Side-chain swaps in a nanobody modelled against an archaeal Lrp/AsnC regulator

The starting design is a nanobody (VHH) that sits against a helix and a nearby strand of an Lrp/AsnC family transcriptional regulator from a Euryarchaeota archaeon.

Target sequence, possibly one domain of the protein: MEKVYVLIKVEPGTLEGVLKGIERIKGVAEVSAVTGPYDLIAKVEGDYITDALGVVVRDLRAVKGIANTETLVAVKI

Starting nanobody: QVQLVESGGGLVQAGGSLRLSCAASGFSDEILIMAWYRQAPGKEREWVAAIIVPYDLPKYADSVKGRFTISRDNAKNTVYLQMNSLKPEDTAVYYCYVLSRDNYWGQGTQVTVSA

Nothing is measured in a lab: the structures are predicted, and each effect is judged by a computed score for the interface. Numbering runs sequentially along each chain rather than by an antibody scheme, and residues belong to the nanobody unless marked as the target's.

Framework Y37 and CDR3 Y97 hydrogen-bond to target T50, near the start of the helix, with CDR1 I33 resting against it. Y97 and N103 hydrogen-bond to target D51. Further along, L99 covers target G54, L32 and the S100 backbone meet target R58, and CDR2 Y55 reaches target R61. Framework W47 lies against target I49 and V73, while Y37 and W105 contact target Y48. Each variant is built on the baseline, the best design so far, and compared with it.

L32P+A35L+Y55H is predicted to be very harmful. In the baseline, L32 leans on target R58, A35 grazes target T50, and Y55 hydrogen-bonds to target R61. The variant cannot be placed reliably on the target, so its contacts are unknown and no single swap can be blamed.

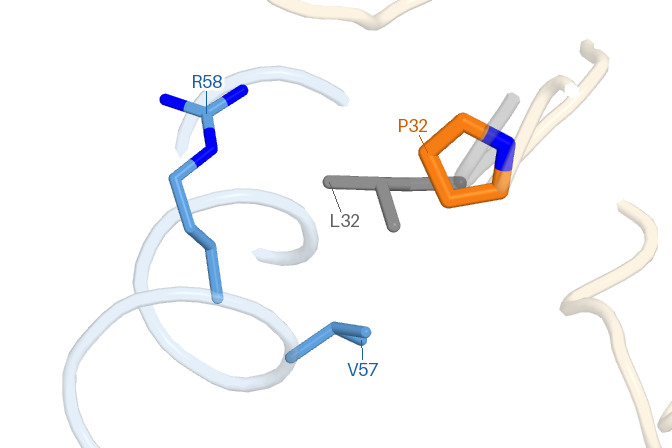
L32P is overlaid on the baseline pose near target V57 and R58, with the old side chain gray, the new one orange and target residues blue. Only one of the repeated predictions is pictured each time, with dashes for its possible hydrogen bonds; the text counts only contacts that most of the models share.

K59R, in CDR2, is far inferior by the score. The lysine only brushes target T71, and the arginine variant has no dependable placement. The charge is conserved, and so slight a contact does not explain the loss.

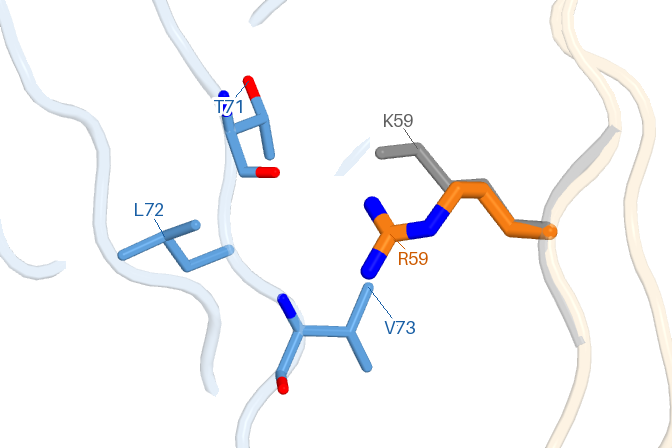
K59R is overlaid on the baseline pose beside target T71, L72 and V73.

L32R is predicted to be strongly harmful. Leucine lies against target R58, whereas arginine leaves the complex poorly defined. Repulsion between neighboring positive charges is a plausible cause.

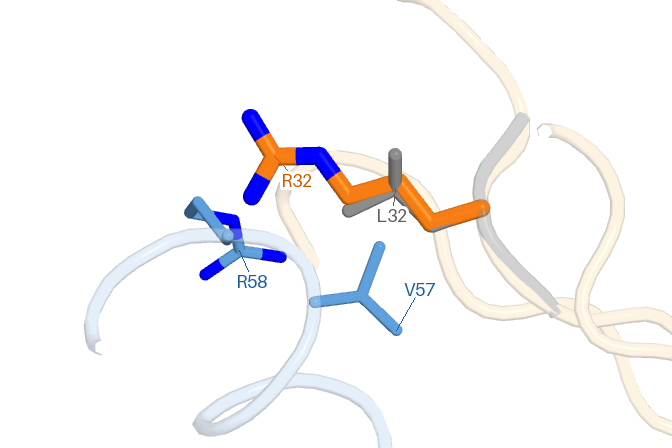
L32R is superimposed on the baseline pose near target V57 and R58.

I33A+P54L+N103E scores as far inferior. It shortens a side chain resting on target T50, replaces a proline close to target V57 and R61, and puts an acid where asparagine hydrogen-bonds to target D51. Any of these could matter, and there is no trustworthy pose to inspect.

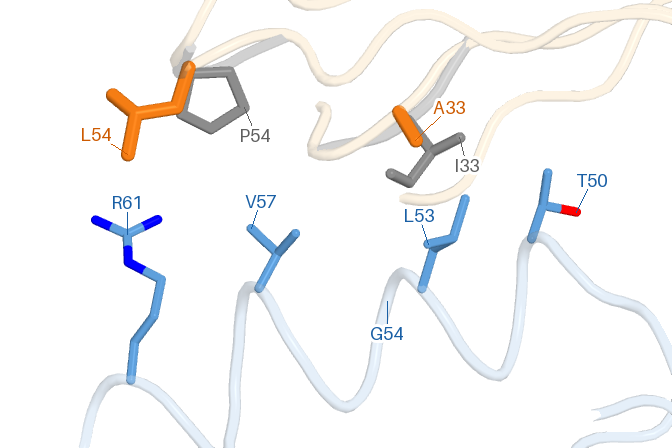
I33A and P54L are laid onto the baseline pose with target T50, L53, G54, V57 and R61.

Y55D is predicted to be helpful and enters the baseline. Tyrosine lies along target R61 and hydrogen-bonds to it, while aspartate forms a salt bridge with it. Pairing with the arginine's positive charge appears to be worth more than the ring's contact.

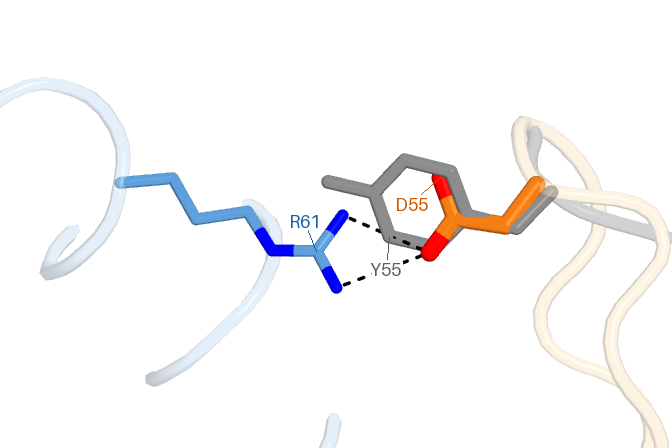
Y55D is shown beside target R61.

I33K+L99D+R101Y is predicted to do severe harm. In the new baseline, I33 nestles against target T50 and L53, L99 skims the helix, and R101 grazes target R58. The variant has no reliable pose. Burying charges at 33 and 99 may be costly, but their effects cannot be separated from that of R101Y.

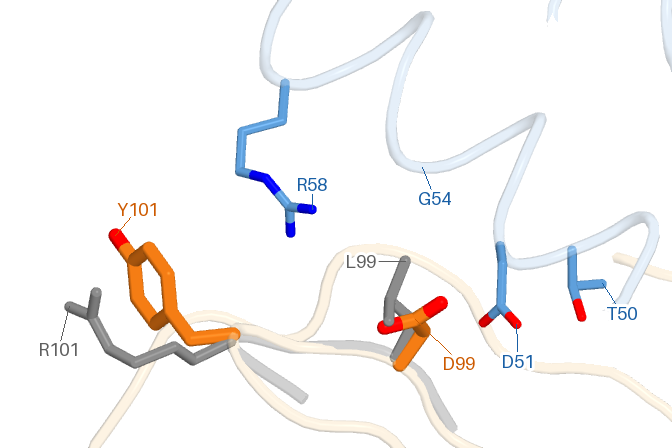
R101Y and L99D are overlaid on the baseline pose near target T50, D51, G54 and R58.

L32S is inferior by the score. Both side chains contact target R58, but serine is small and polar. It probably offers less nonpolar surface to the hydrocarbon stretch of the arginine.

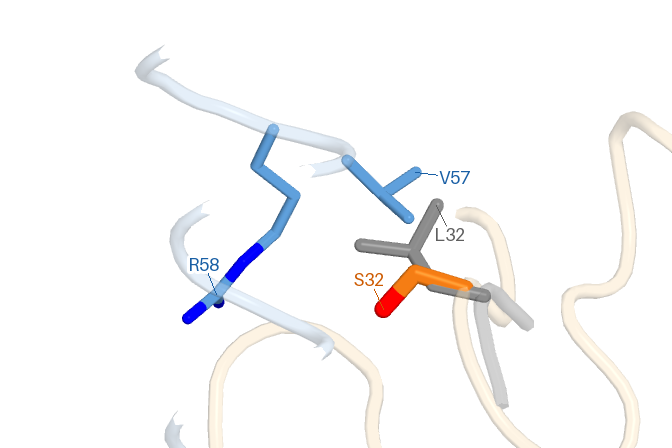
L32S appears with target V57 and R58.

S100T, in CDR3, is predicted to be harmless but brings no gain, so serine stays. Either residue hydrogen-bonds to target R58 through its own backbone, which may be why an added methyl group matters little.

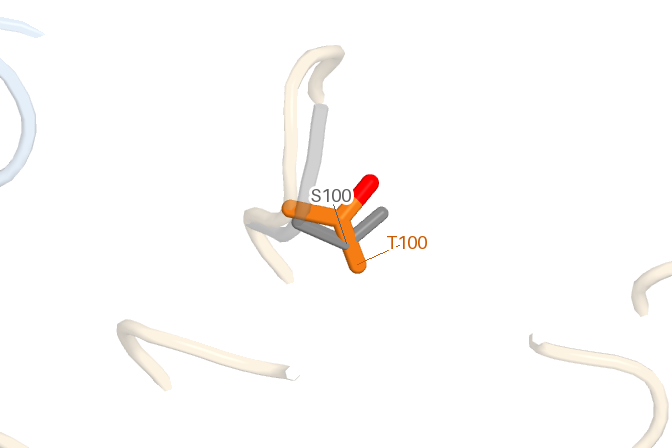
S100T is shown with no target residue close enough to draw.

Y97H is far inferior by the score. Tyrosine hydrogen-bonds to target T50 and to both the side chain and backbone of target D51. Histidine keeps a bond to target T50 and contacts target Y48, and Y37 gains a bond to the backbone of target I49. The bonds to target D51 disappear, however, suggesting that the shorter ring cannot bridge the two helix residues.

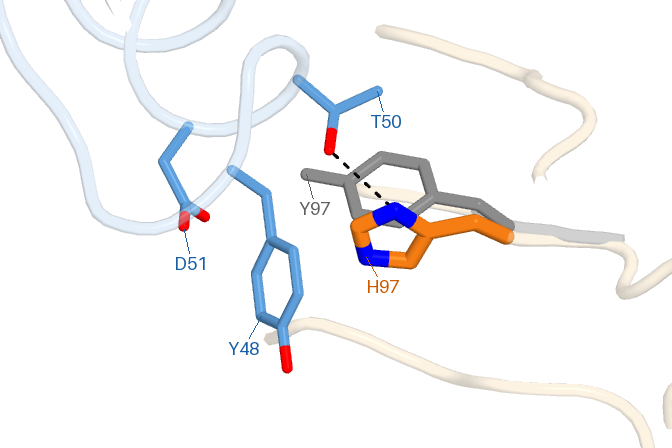
Y97H is shown among target Y48, T50 and D51.

Y97R is predicted to be harmful. Arginine lies against target Y48, hydrogen-bonds to target T50 and forms a salt bridge with target D51. It lacks tyrosine's packing against target T50 and its bond to the target D51 backbone. Reaching both residues may explain why it costs less than histidine, though the charge pair apparently cannot replace tyrosine's fit.

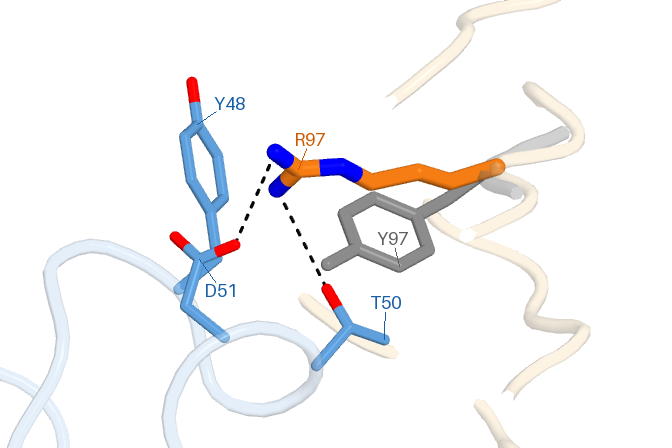
Y97R appears beside target Y48, T50 and D51.

D56G+K59F+N103R is superior by the score, and all three swaps are carried forward. Position 56 has no stable target contact before or after. Position 59 trades a hydrogen bond to the target T71 backbone, present in this baseline, for aromatic packing against target T71 and V73. Position 103 goes from a hydrogen bond to a salt bridge with target D51 and also lies against target Y48. Elsewhere, I52 gains contact with target V57. Both packing and charge pairing may contribute, but their shares are unresolved.

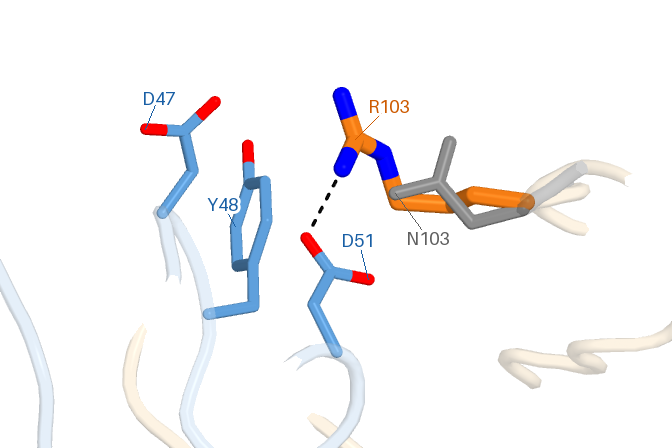
N103R is shown with target D47, Y48 and D51.

R103I is predicted to be harmful. Isoleucine only grazes target D51, giving up the salt bridge and the contact with target Y48, and Y97 loses its bond to the target D51 backbone. This single swap supports a role for the long, positive arginine.

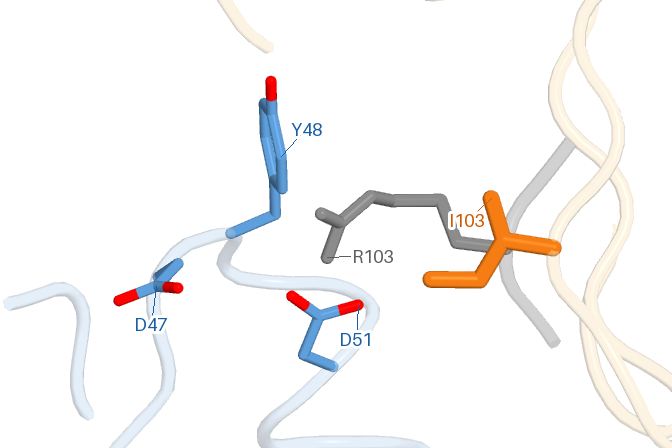
R103I appears near target D47, Y48 and D51.

L32D+D55Y+F59L scores as inferior. D32 keeps leucine's contact with target V57 and forms a salt bridge with target R58, but Y55 merely rests against target R61, without aspartate's salt bridge. L59 contacts target L53 instead of target T71 and V73, and P54 gains contact with target V57. Undoing Y55D probably contributes to the loss, while the separate effects of the other swaps are unknown.

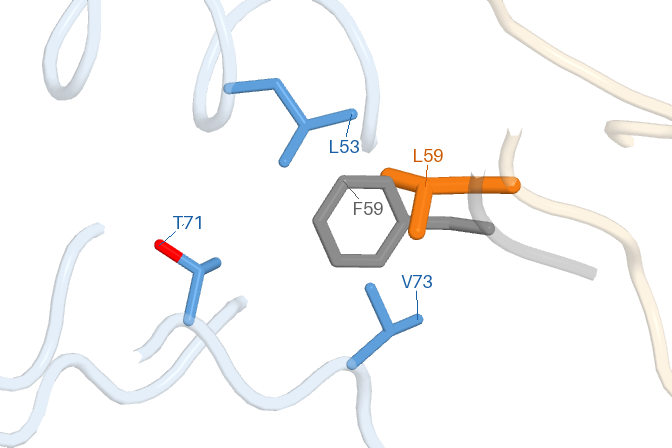
F59L is shown with target L53, T71 and V73.

R103E is predicted to be harmful. The salt bridge gives way to a negative charge close to target D51. I33 also loses its packing against target T50, and Y97 its bonds to target T50 and the target D51 backbone. Repulsion seems to disturb the neighboring contacts as well.

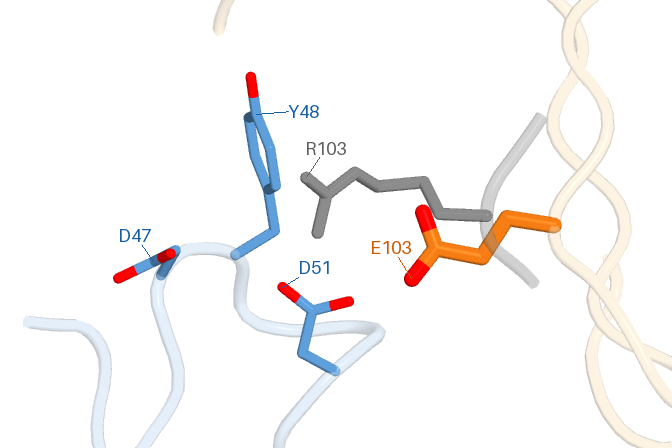
R103E is drawn beside target D47, Y48 and D51.

L99F is predicted to be helpful and joins the baseline. Leucine only skims the helix at this stage, whereas phenylalanine settles against target D51, G54 and R58. Glycine has no side chain, so target G54 likely leaves a hollow that the broad ring fills better. I33 also gains contact with that glycine, Y97 bonds to the target T50 backbone, and the R101 backbone bonds to target R58.

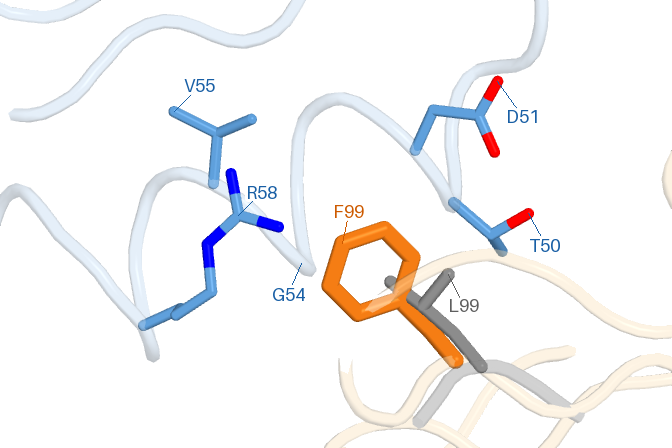
L99F is shown against target T50, D51, G54, V55 and R58.

I33L+Y97F+R103Q is far inferior by the score. L33 no longer reaches target G54, F97 rests on target T50 without any of tyrosine's hydrogen bonds, and Q103 offers target D51 a hydrogen bond in place of a salt bridge. Y37 loses its contact with target Y48 and its bond to the target T50 backbone, and L32 parts from target R58. New contacts of D62 with target V75 and F99 with target V57 do not compensate. The missing hydroxyl is a reasonable suspect, although this variant does not isolate it.

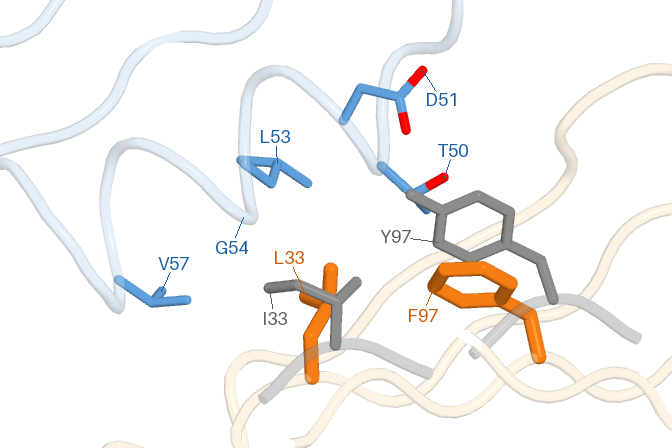
I33L and Y97F appear with target T50, D51, L53, G54 and V57.

L32F is about level by the score, and leucine is retained. Both residues lie against target V57 and R58. Added contacts of I52 with target L53 and P54 with target V57 bring no clear benefit, so the site seems to tolerate a larger nonpolar group without rewarding it.

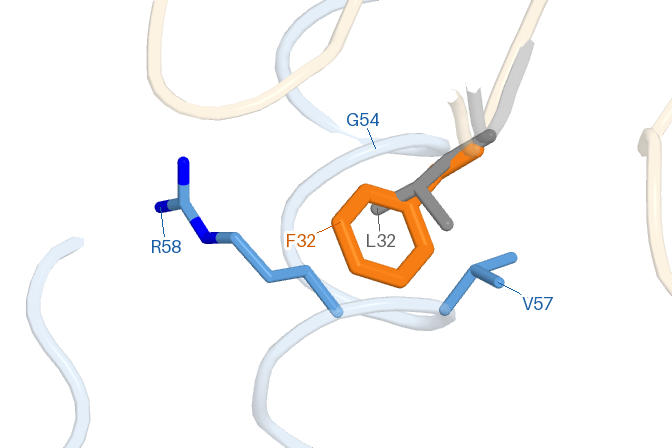
L32F is shown near target G54, V57 and R58.

D55W is predicted to be harmful. Tryptophan leans on target V57 and forfeits the salt bridge with target R61. As with tyrosine, aromatic bulk appears to be a poor substitute for a complementary charge here.

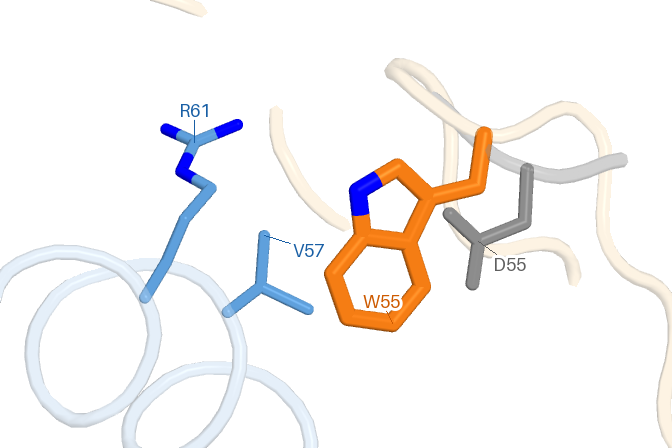
D55W appears beside target V57 and R61.

I52V+P54G+F99L is inferior by the score. V52 still contacts target V57, G54 loses proline's light touch on that residue, and L99 again only skims the helix. L32 parts from target V57, Y97 loses its bond to the target T50 backbone, and F59 gains contact with target L53. The backbone bond to target R58 moves from R101 to S100. Reversing L99F likely explains part of the loss, though the CDR2 swaps may also contribute.

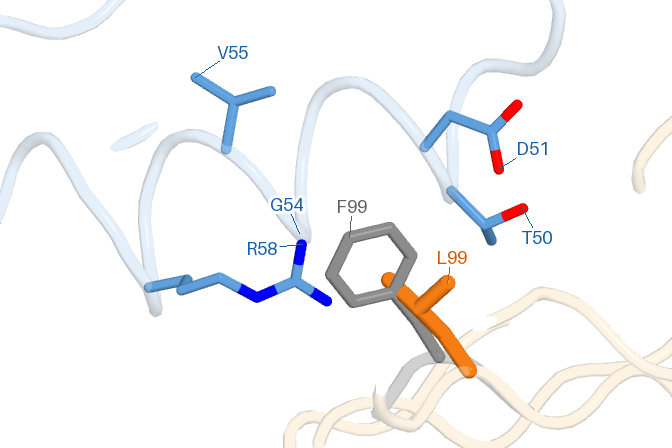
F99L is drawn with target T50, D51, G54, V55 and R58.

The best design overall carries Y55D+D56G+K59F+L99F+N103R. It is far superior to the starting design by the score, and its interface is predicted with confidence.

Final nanobody: QVQLVESGGGLVQAGGSLRLSCAASGFSDEILIMAWYRQAPGKEREWVAAIIVPDGLPFYADSVKGRFTISRDNAKNTVYLQMNSLKPEDTAVYYCYVFSRDRYWGQGTQVTVSA

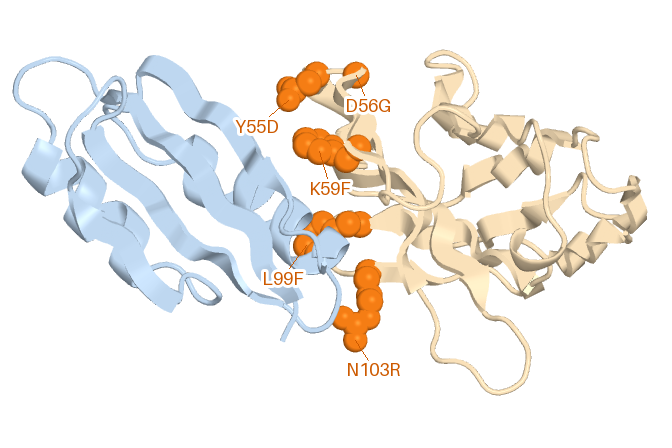
The final complex shows the target in pale blue and the nanobody in pale orange, with side chains that differ from the start as orange spheres.

The predictions favor a binder that anchors the start of the target helix with hydrogen bonds and matches the charges along it. Tyrosine is preferred at 97, where it bridges target T50 and D51, with Y37 also bonding to target T50. Arginine at 103 pairs with target D51, and aspartate at 55 with target R61. Nonpolar side chains cover the surface between them: phenylalanine at 99 over target G54, leucine or phenylalanine at 32 beside target V57 and R58, and the retained I33 and I52. F59 and W47 meet target V73, and W105 meets target Y48, although F59 is never tested alone and Y37 and these tryptophans are never varied.

The predictions disfavor replacing Y97, placing arginine or serine at 32, using isoleucine or an acid at 103, and trading the charge at 55 for an aromatic ring. Arginine at 59 is also disfavored, for unclear reasons, while the case against charges at 33 and 99 rests only on a combined variant.